# Mutational analysis of a minibinder against isoflavone reductase

The target was isoflavone reductase from Medicago sativa.

Target sequence: MATENKILILGPTGAIGRHIVWASIKAGNPTYALVRKTPGNVNKPKLITAANPETKEELIDNYQSLGVILLEGDINDHETLVKAIKQVDIVICAAGRLLIEDQVKIIKAIKEAGNVKKFFPSEFGLDVDRHEAVEPVRQVFEEKASIRRVIEAEGVPYTYLCCHAFTGYFLRNLAQLDTTDPPRDKVVILGDGNVKGAYVTEADVGTFTIRAANDPNTLNKAVHIRLPENYLTQNEVIALWEKKIGKTLEKTYVSEEQVLKDIQESSFPHNYLLALYHSQQIKGDAVYEIDPAKDIEASEAYPDVTYTTADEYLNQFV

Starting binder sequence: EMSVEEFVELLKKTIKEEFGDEDDEDDVEEFIEELKEMAKKQGSPNAKDVPMFINAFRFKYFPNA

Co-folded model of the target and the binder:
Amino acid sequence: MATENKILILGPTGAIGRHIVWASIKAGNPTYALVRKTPGNVNKPKLITAANPETKEELIDNYQSLGVILLEGDINDHETLVKAIKQVDIVICAAGRLLIEDQVKIIKAIKEAGNVKKFFPSEFGLDVDRHEAVEPVRQVFEEKASIRRVIEAEGVPYTYLCCHAFTGYFLRNLAQLDTTDPPRDKVVILGDGNVKGAYVTEADVGTFTIRAANDPNTLNKAVHIRLPENYLTQNEVIALWEKKIGKTLEKTYVSEEQVLKDIQESSFPHNYLLALYHSQQIKGDAVYEIDPAKDIEASEAYPDVTYTTADEYLNQFV
Amino acid sequence: EMSVEEFVELLKKTIKEEFGDEDDEDDVEEFIEELKEMAKKQGSPNAKDVPMFINAFRFKYFPNA
Repeated sequence: MATENKILILGPTGAIGRHIVWASIKAGNPTYALVRKTPGNVNKPKLITAANPETKEELIDNYQSLGVILLEGDINDHETLVKAIKQVDIVICAAGRLLIEDQVKIIKAIKEAGNVKKFFPSEFGLDVDRHEAVEPVRQVFEEKASIRRVIEAEGVPYTYLCCHAFTGYFLRNLAQLDTTDPPRDKVVILGDGNVKGAYVTEADVGTFTIRAANDPNTLNKAVHIRLPENYLTQNEVIALWEKKIGKTLEKTYVSEEQVLKDIQESSFPHNYLLALYHSQQIKGDAVYEIDPAKDIEASEAYPDVTYTTADEYLNQFV
Repeated sequence: EMSVEEFVELLKKTIKEEFGDEDDEDDVEEFIEELKEMAKKQGSPNAKDVPMFINAFRFKYFPNA
């Protein structure tokens, strides 16, 4: 079977990268992970051996036990990056925002290596070619869009993965600025609460990313993860939560005009978070028609994938 | 009512509890530098602001804003 692509994950221990690594292993792909060189070695056996299973060292040890091939390298060390890339068929960058500015280095290494069938740049958010976001976040999305243009200009084969709203970022706190867990008394709703958002767990992002990686039809296309049971308005999400806690929340709706004023009159981090939620809840950055020539709807392409619903996700907070 | 240093330590502790070991110390250091710049302009944050900074850290330093 011609589907055993060798997959290299950049940022393999991050919030999304870890789920991509697991999905690659589960799918049976030969899985490679780029790990940074650390001066003085990372041998710290005392605390880590007794500690949290989520430690970076424990996660990397588990990767090795599952057959993941660890490649030492650094995005800033061109020779090591090219050597790693030459060993694989598909490169998936799941590194944080700082590495977005360095993605040109990755693109150059891929072009020099010459063997990559498909590159996934560090996106995993909204479709950066379709947003109506305002500052201070607009420039972040424009920078990601500029990386797309470099990939295209260099002729690097690609897939752009548009996952929209990770549950841990948009659903866990019901889009409230000042809590990390769902509110139990009051909730603020931007706009009228009737704009659809697309929610997906980080684990399901991993699954859909690897399905897209192994699918030749995704070559030079954007893949959109908008799962039917998780394509929900803020009012619908809040109603799911109210049902679980047996209580109606006090709701405050804020007009777009007031949201924009609040963005202009505040500073980081308040203005940044408001601008993100404005994009999602008012401008509807998950609400658009796809073009079949350039786009793939993941729920239609991979209907066999079972995914965690927003209702199921919220159960853990009751 | 806490110093910037005290807030930084509280934030680092909370990030560790929420995300486990952070795999990119450079991201945390850049976030801290932005905190210090913010404190110069509008004063030191206080403990009640921690959730908002955690939310902002998630969005700013993950690939999926």

All structures and outcomes described here are computational predictions, and none has been tested experimentally.

## The acidic loop and the third helix

The first variant introduced Asp24Glu into the binder's acidic loop, where Asp24 had no persistent contact with the target. The mutation left an equally good predicted binder, and the starting design remained the reference. Glu24 found no lasting partner either, which probably explained why the longer side chain made no difference.

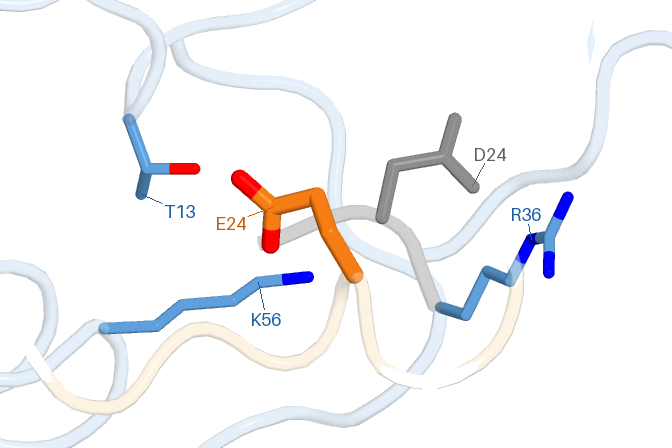
Asp24Glu near target Thr13, Arg36 and Lys56, with the old side chain in gray, the new one in orange and target residues in blue. In every panel, a dashed line is a polar contact in that particular model; the text counts only contacts that most of the models share.

Pro51Asp replaced a proline of the binder's third helix that rested against target Asp178 and Thr179. For this variant the interface was predicted to bind worse, and the mutation was dropped. No reliable placement of the binder emerged, so its contacts could not be read. Repulsion between the new carboxylate and target Asp178 was a plausible cause.

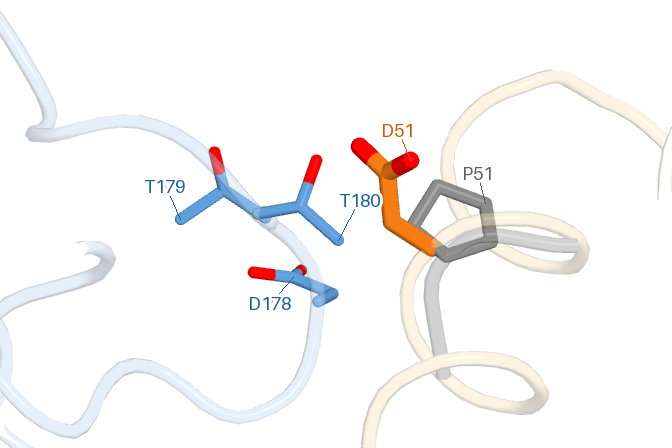
Pro51Asp beside target Asp178, Thr179 and Thr180.

Tyr61Phe removed the hydroxyl from a third-helix residue that only grazed target Gly96 and Arg97. With it installed, the binder was predicted to be equivalent, and the reference was unchanged. Phe61 brushed the same residues, suggesting that the hydroxyl contributed little in this arrangement.

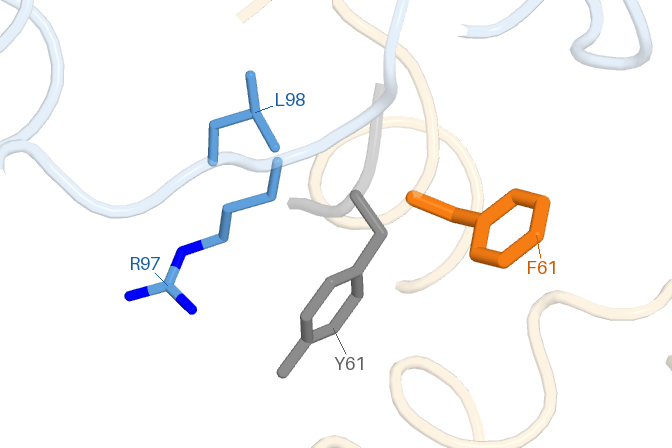
Tyr61Phe beside target Arg97 and Leu98.

## The C-terminal segment and its surroundings

Arg58Gln + Lys60Ile + Phe62Leu + Asn64Gly altered the end of the third helix and the tail beyond it. Binder Arg58 had lain against target Tyr169, close to the like charge of target Arg172. Lys60 had contacted target Phe268 and Tyr272, Phe62 target Ala15 and Tyr169, and Asn64 target Phe166. The combination was predicted to stabilize the complex and became the reference.

Gln58 kept the Tyr169 contact and hydrogen-bonded to the backbone of target Gly168. Ile60 retained the lysine's aromatic neighbors, while Leu62 touched its partners only lightly. The backbone of Gly64 bonded to the target's Glu123 backbone and to Lys144. Binder Pro63 gained a backbone hydrogen bond to target Tyr169, although binder Ala56 lost target Phe268. Relief of charge repulsion and a more flexible tail may both have helped, but no single mutation could be credited.

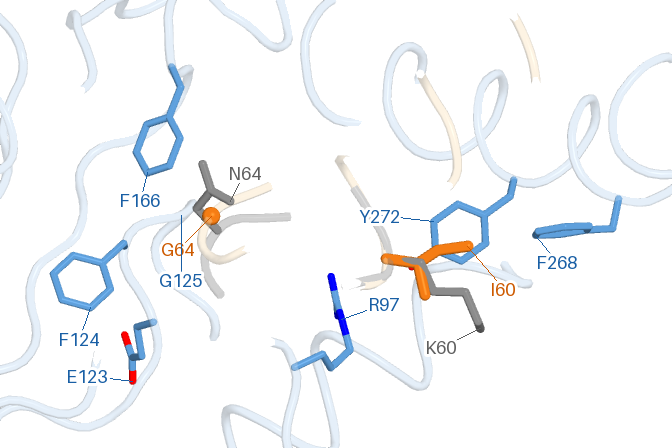
Asn64Gly and Lys60Ile among target Arg97, Glu123, Phe166, Phe268 and Tyr272.

Pro51Val + Asn55Arg + Phe59Tyr + Pro63Tyr came next. Binder Pro51 had touched target Asp178 and Thr179, and Asn55 had bonded to the target backbone at Leu177 and Thr179 while contacting Leu273. Phe59 had nestled among target Tyr169, Phe170, Leu273, Leu276 and Tyr277. Pro63 had met target Ile16 and Gly96, besides bonding to Tyr169. The set made for a worse predicted binder and was discarded.

The binder shifted on the target. Val51 kept the proline's neighbors, but Arg55 exchanged the asparagine's hydrogen bonds for bonds to target Tyr169. Tyr59 lost target Leu273 and Tyr277 while gaining Tyr272, and Tyr63 reached target Glu202. The salt bridge from binder Glu18 to target Arg172 also disappeared. The bulkier side chains may have displaced the helix, though their effects were not separable.

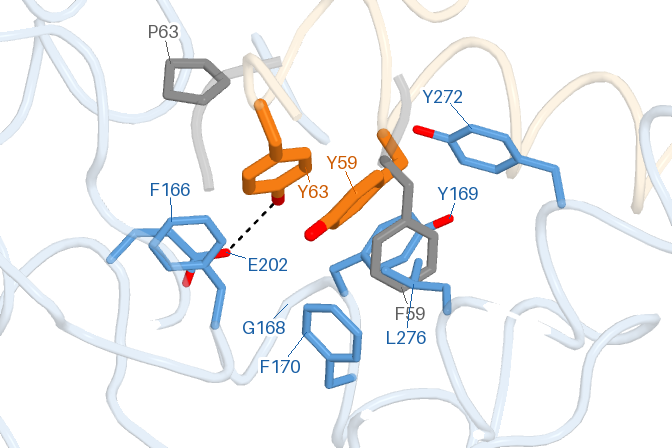
Pro63Tyr and Phe59Tyr among target Phe166, Tyr169, Phe170, Glu202, Tyr272 and Leu276.

Asp24Glu was then repeated on the current reference, in which Asp24 still lacked a regular partner. This time it left a stronger predicted binder and was carried forward. Glu24 lightly touched target Gly14, Ala15 and Gly96. Such faint contacts hardly explained the gain, but the mutations adopted since the first attempt may have brought this surface within the longer side chain's reach.

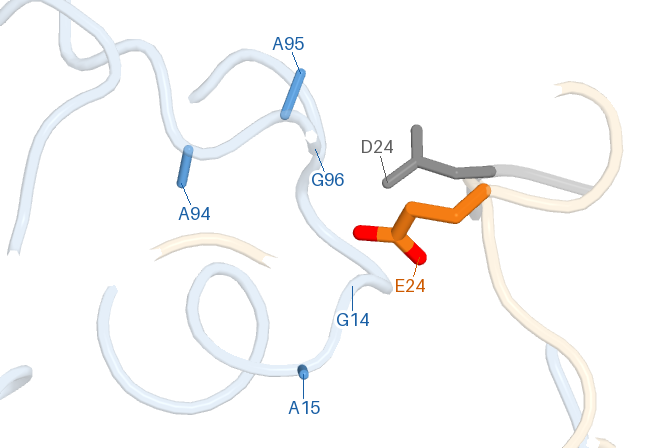
Asp24Glu near target Gly14, Ala15 and Gly96.

Pro63Leu changed the tail proline that sat against target Ile16 and Gly96 and bonded through its backbone to Tyr169. The modelled interface bound worse, so proline was retained. Leu63 lay against target Phe166 and Tyr169 without that hydrogen bond, and binder Gly64 lost its bond to target Glu123. New contacts from binder Asp23 and Tyr61 evidently did not compensate. The proline ring probably held the tail in a shape suited to backbone bonding.

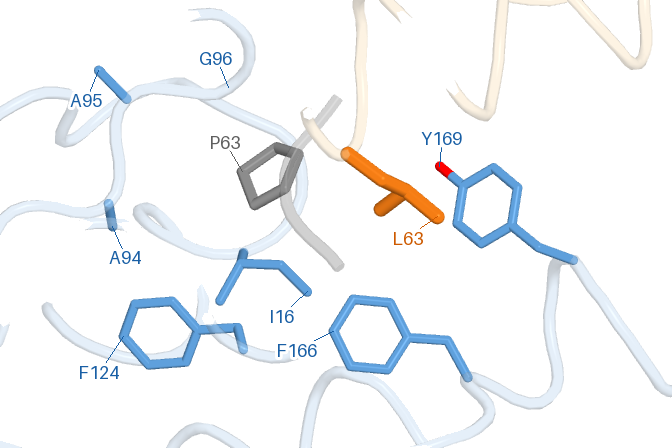
Pro63Leu among target Ile16, Gly96, Phe166 and Tyr169.

## Contacts around the rim

Phe53Ile replaced a third-helix ring that leaned on target Pro269. With it installed, the binder was predicted to be far inferior, and the mutation was rejected. Ile53 made no sustained contact, the binder moved, and the hydrogen bond from binder Gln42 to target Ser267 was lost. Aromatic rings stack well on proline, and a shorter, branched side chain probably could not supply that support.

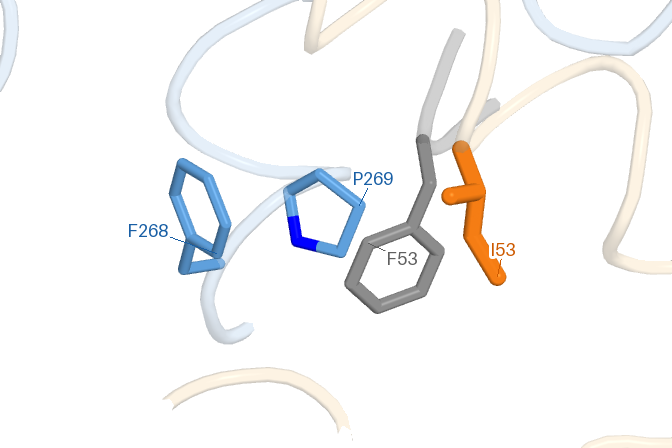
Phe53Ile beside target Phe268 and Pro269.

Glu18Gln neutralized the first-helix residue that formed a salt bridge with target Arg172. The predicted stability of the complex was essentially unchanged, and the reference stood. Gln18 made only glancing contact with target Arg172 and Thr180. The salt bridge thus seemed dispensable, as ion pairs exposed to water often are.

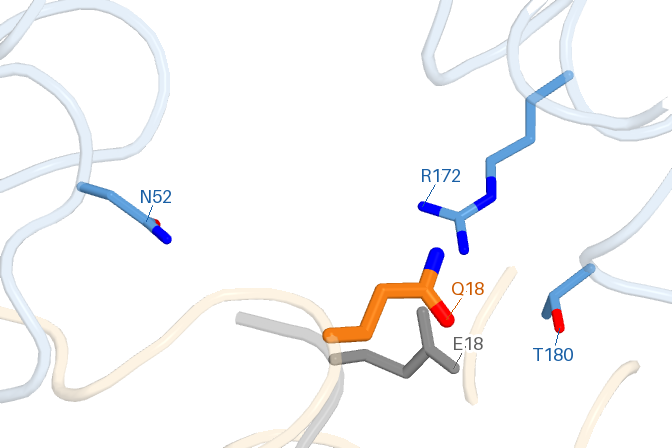
Glu18Gln near target Asn52, Arg172 and Thr180.

Ala65Gln enlarged the binder's C-terminal residue, which touched target Leu276. This made for a comparable predicted binder and was not adopted. Gln65 lay against target Leu126 and Phe170 instead, so the chain end appeared to trade one nonpolar contact for another of similar worth.

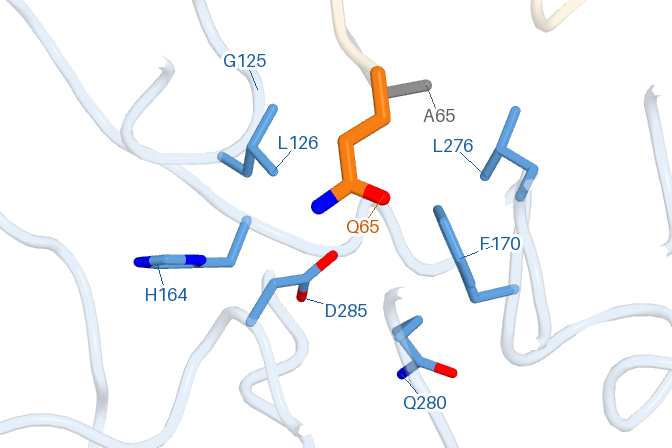
Ala65Gln near target Leu126, Phe170 and Leu276.

Gln42Arg altered the second-helix residue that hydrogen-bonded to target Ser267. It left a binder predicted to be about as good, and glutamine stayed. Arg42 preserved the bond, and binder Met52 gained contact with target Asp178. Either long polar side chain seemed able to serve the serine.

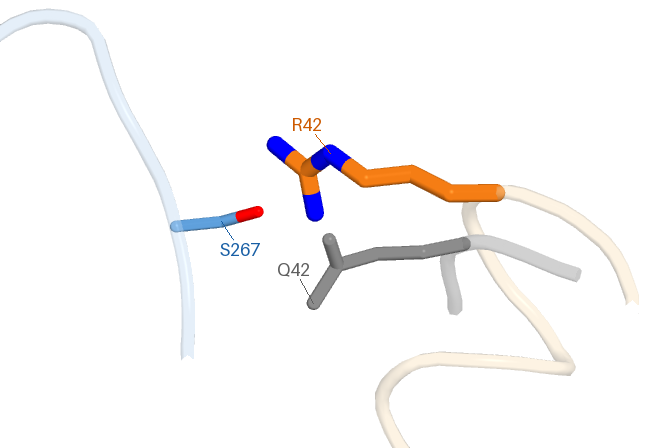
Gln42Arg beside target Ser267.

## The acidic loop and the target surface near Arg97

Glu22Met removed a charge from the acidic loop, at a residue that just skimmed target Thr13 and Gly14. The interface was predicted to bind far better, and the variant became the reference. Met22 itself made only light contact with those residues and with target Arg18 and Lys56. Its neighbors gained more: the backbones of binder Asp21 and Asp23 bonded to target Arg18 and Thr13, respectively, and binder Glu25 formed a salt bridge with target Lys56. Removing one carboxylate from a crowded acidic stretch may have eased internal repulsion and let the loop settle onto the target.

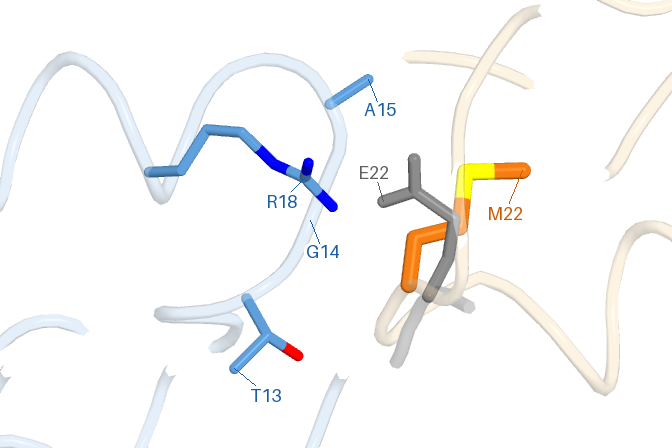
Glu22Met beside target Thr13, Gly14, Ala15 and Arg18.

Tyr61Phe was revisited with binder Tyr61 now lying against target Arg97 and joined to it by a hydrogen bond between backbones. The mutant was predicted to be a far inferior binder, and tyrosine was kept. Phe61 preserved both interactions, so local contacts did not explain the result. Elsewhere, despite some gains, binder Glu24 lost its bond to target Ala15, Glu25 its salt bridge with target Lys56, and Asp27 its contact with target Gly96. The once dispensable hydroxyl may have come to support this acidic segment indirectly.

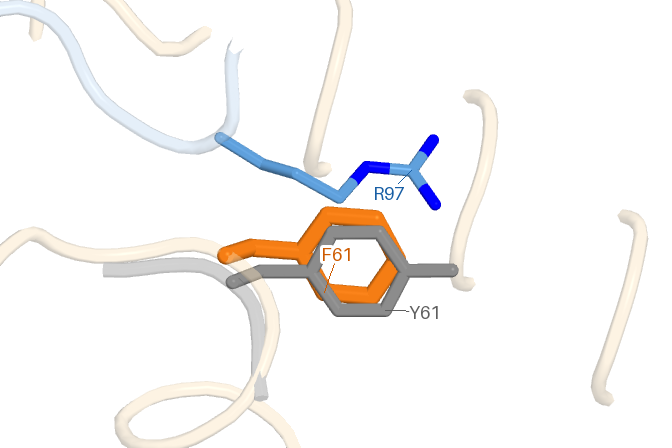
Tyr61Phe beside target Arg97.

Asp21Ser + Asn55His + Pro63Leu + Ala65Gln spanned several parts of the interface. Binder Asp21 had bonded to target Arg18 and Lys56 and touched Thr55, albeit near the like charge of Glu57. Asn55 had held the target backbone at Leu177 and Thr179. Pro63 had contacted target Ile16, Ala95 and Tyr169, and the backbone of Ala65 had paired with that of target Leu126. Together the mutations were predicted to destabilize the complex greatly, and none was kept.

The binder shifted, leaving Ser21 only faintly in touch with target Glu54. His55 bonded to target Asn173 and Leu177 but no longer to Thr179. Leu63 again lacked the bond to target Tyr169, and Gln65 bonded to target Tyr272 instead of Leu126. Pro63Leu had been unfavorable alone and Ala65Gln neutral, but on an earlier reference, so the loss could not be apportioned.

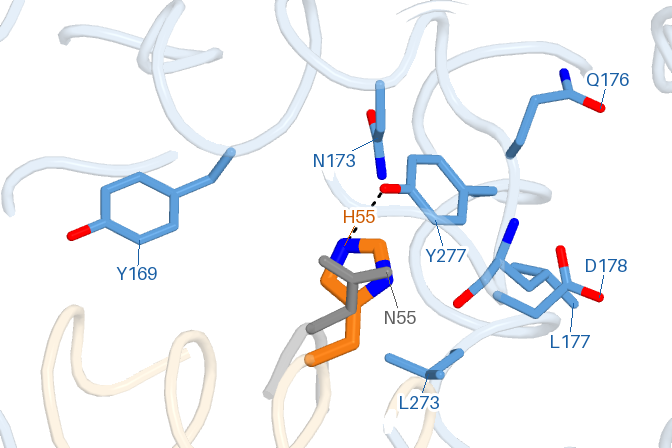
Asn55His among target Asn173, Leu177, Leu273 and Tyr277.

Asp21Glu + Glu25Pro + Pro51Phe + Phe53Leu involved binder Asp21, with the contacts just described, and Glu25, the salt-bridge partner of target Lys56. Pro51 had rested on target Thr179 and Phe53 on target Pro269. The combination made for a far worse predicted binder and was set aside. Its position on the target was too uncertain for contacts to be assigned. Proline could not form the salt bridge and leucine offered no aromatic ring, but either explanation remained conjecture.

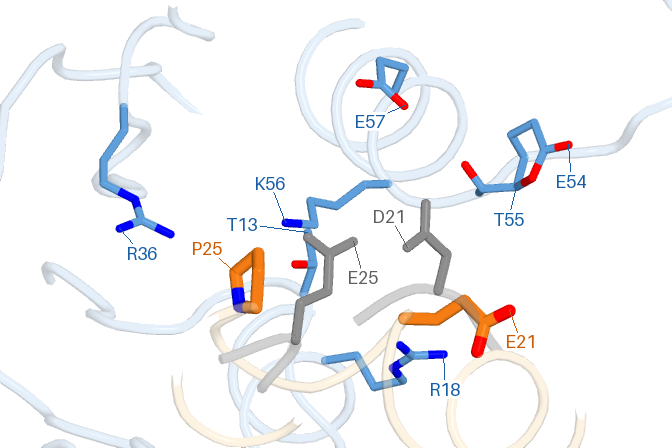
Asp21Glu and Glu25Pro, laid onto the reference pose, near target Arg18, Thr55, Lys56 and Glu57.

## The patch around target Phe268 and Pro269

Glu34Met changed a second-helix residue that lay against target Phe268. It left a weaker predicted binder and was not retained. Met34 kept that contact and binder Ile60 also reached the ring, but binder Asp27 lost target Gly96 and its bonds to the Arg97 and Leu98 backbone. A subtle repositioning of the helix may have outweighed any benefit of a more hydrophobic side chain.

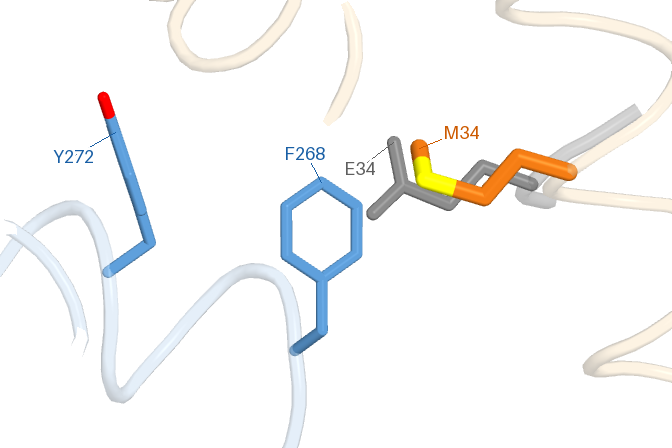
Glu34Met near target Phe268 and Tyr272.

Phe53Tyr added a hydroxyl to the binder ring resting on target Pro269. The interface was predicted to bind worse, and phenylalanine stayed. Tyr53 still contacted the proline, so the contacts offered no clear explanation. Taken with the isoleucine variant, the result suggested a preference for a ring that is both aromatic and nonpolar.

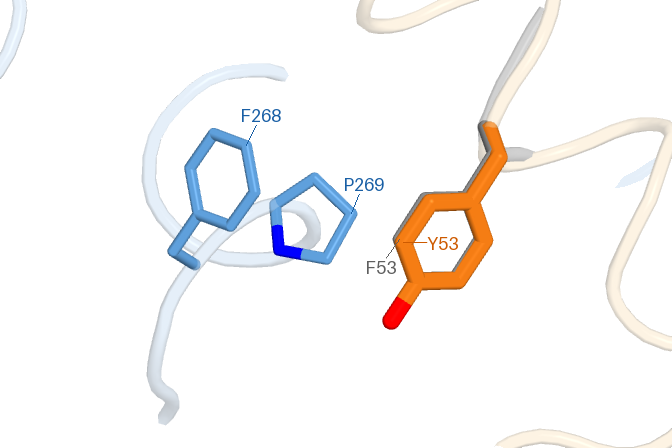
Phe53Tyr beside target Phe268 and Pro269.

## What the predictions favor

The best design was the reference established by Glu22Met, carrying Glu22Met + Asp24Glu + Arg58Gln + Lys60Ile + Phe62Leu + Asn64Gly. It was predicted to bind far better than the starting design, with a confidently modelled interface.

Final binder sequence: EMSVEEFVELLKKTIKEEFGDMDEEDDVEEFIEELKEMAKKQGSPNAKDVPMFINAFQFIYLPGA

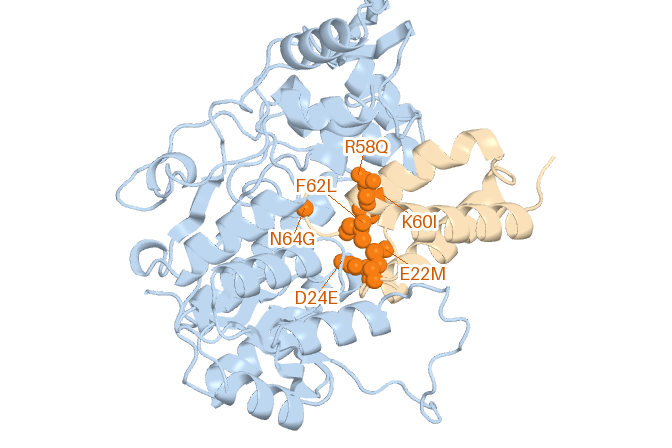
The final complex, with the target in pale blue, the binder in pale orange and side chains that differ from the start as orange spheres.

The predictions favored a largely nonpolar third helix, with binder Phe53 on target Pro269, Phe59 in the cluster around target Tyr169 and Leu273, and the compact, polar Asn55 bonding to the target backbone. Neutral Gln58, hydrophobic Ile60 and Leu62, and flexible Gly64 were favored as a group, while Pro63 appeared to shape the tail for backbone hydrogen bonds. In the acidic segment, the preferred arrangement had uncharged Met22 and the longer Glu24, with binder Asp21, Asp23, Glu25 and Asp27 engaging the target around Thr13, Lys56 and Arg97. Binder positions 18, 42 and 65 tolerated the polar replacements tested.

The predictions argued against aspartate at binder position 51, isoleucine or tyrosine at 53, leucine at 63, methionine at 34 and, once the acidic loop was engaged, phenylalanine at 61. Positions 24 and 61 each responded differently as the design changed, so a mutation that appeared neutral on one reference could not be assumed neutral on the next.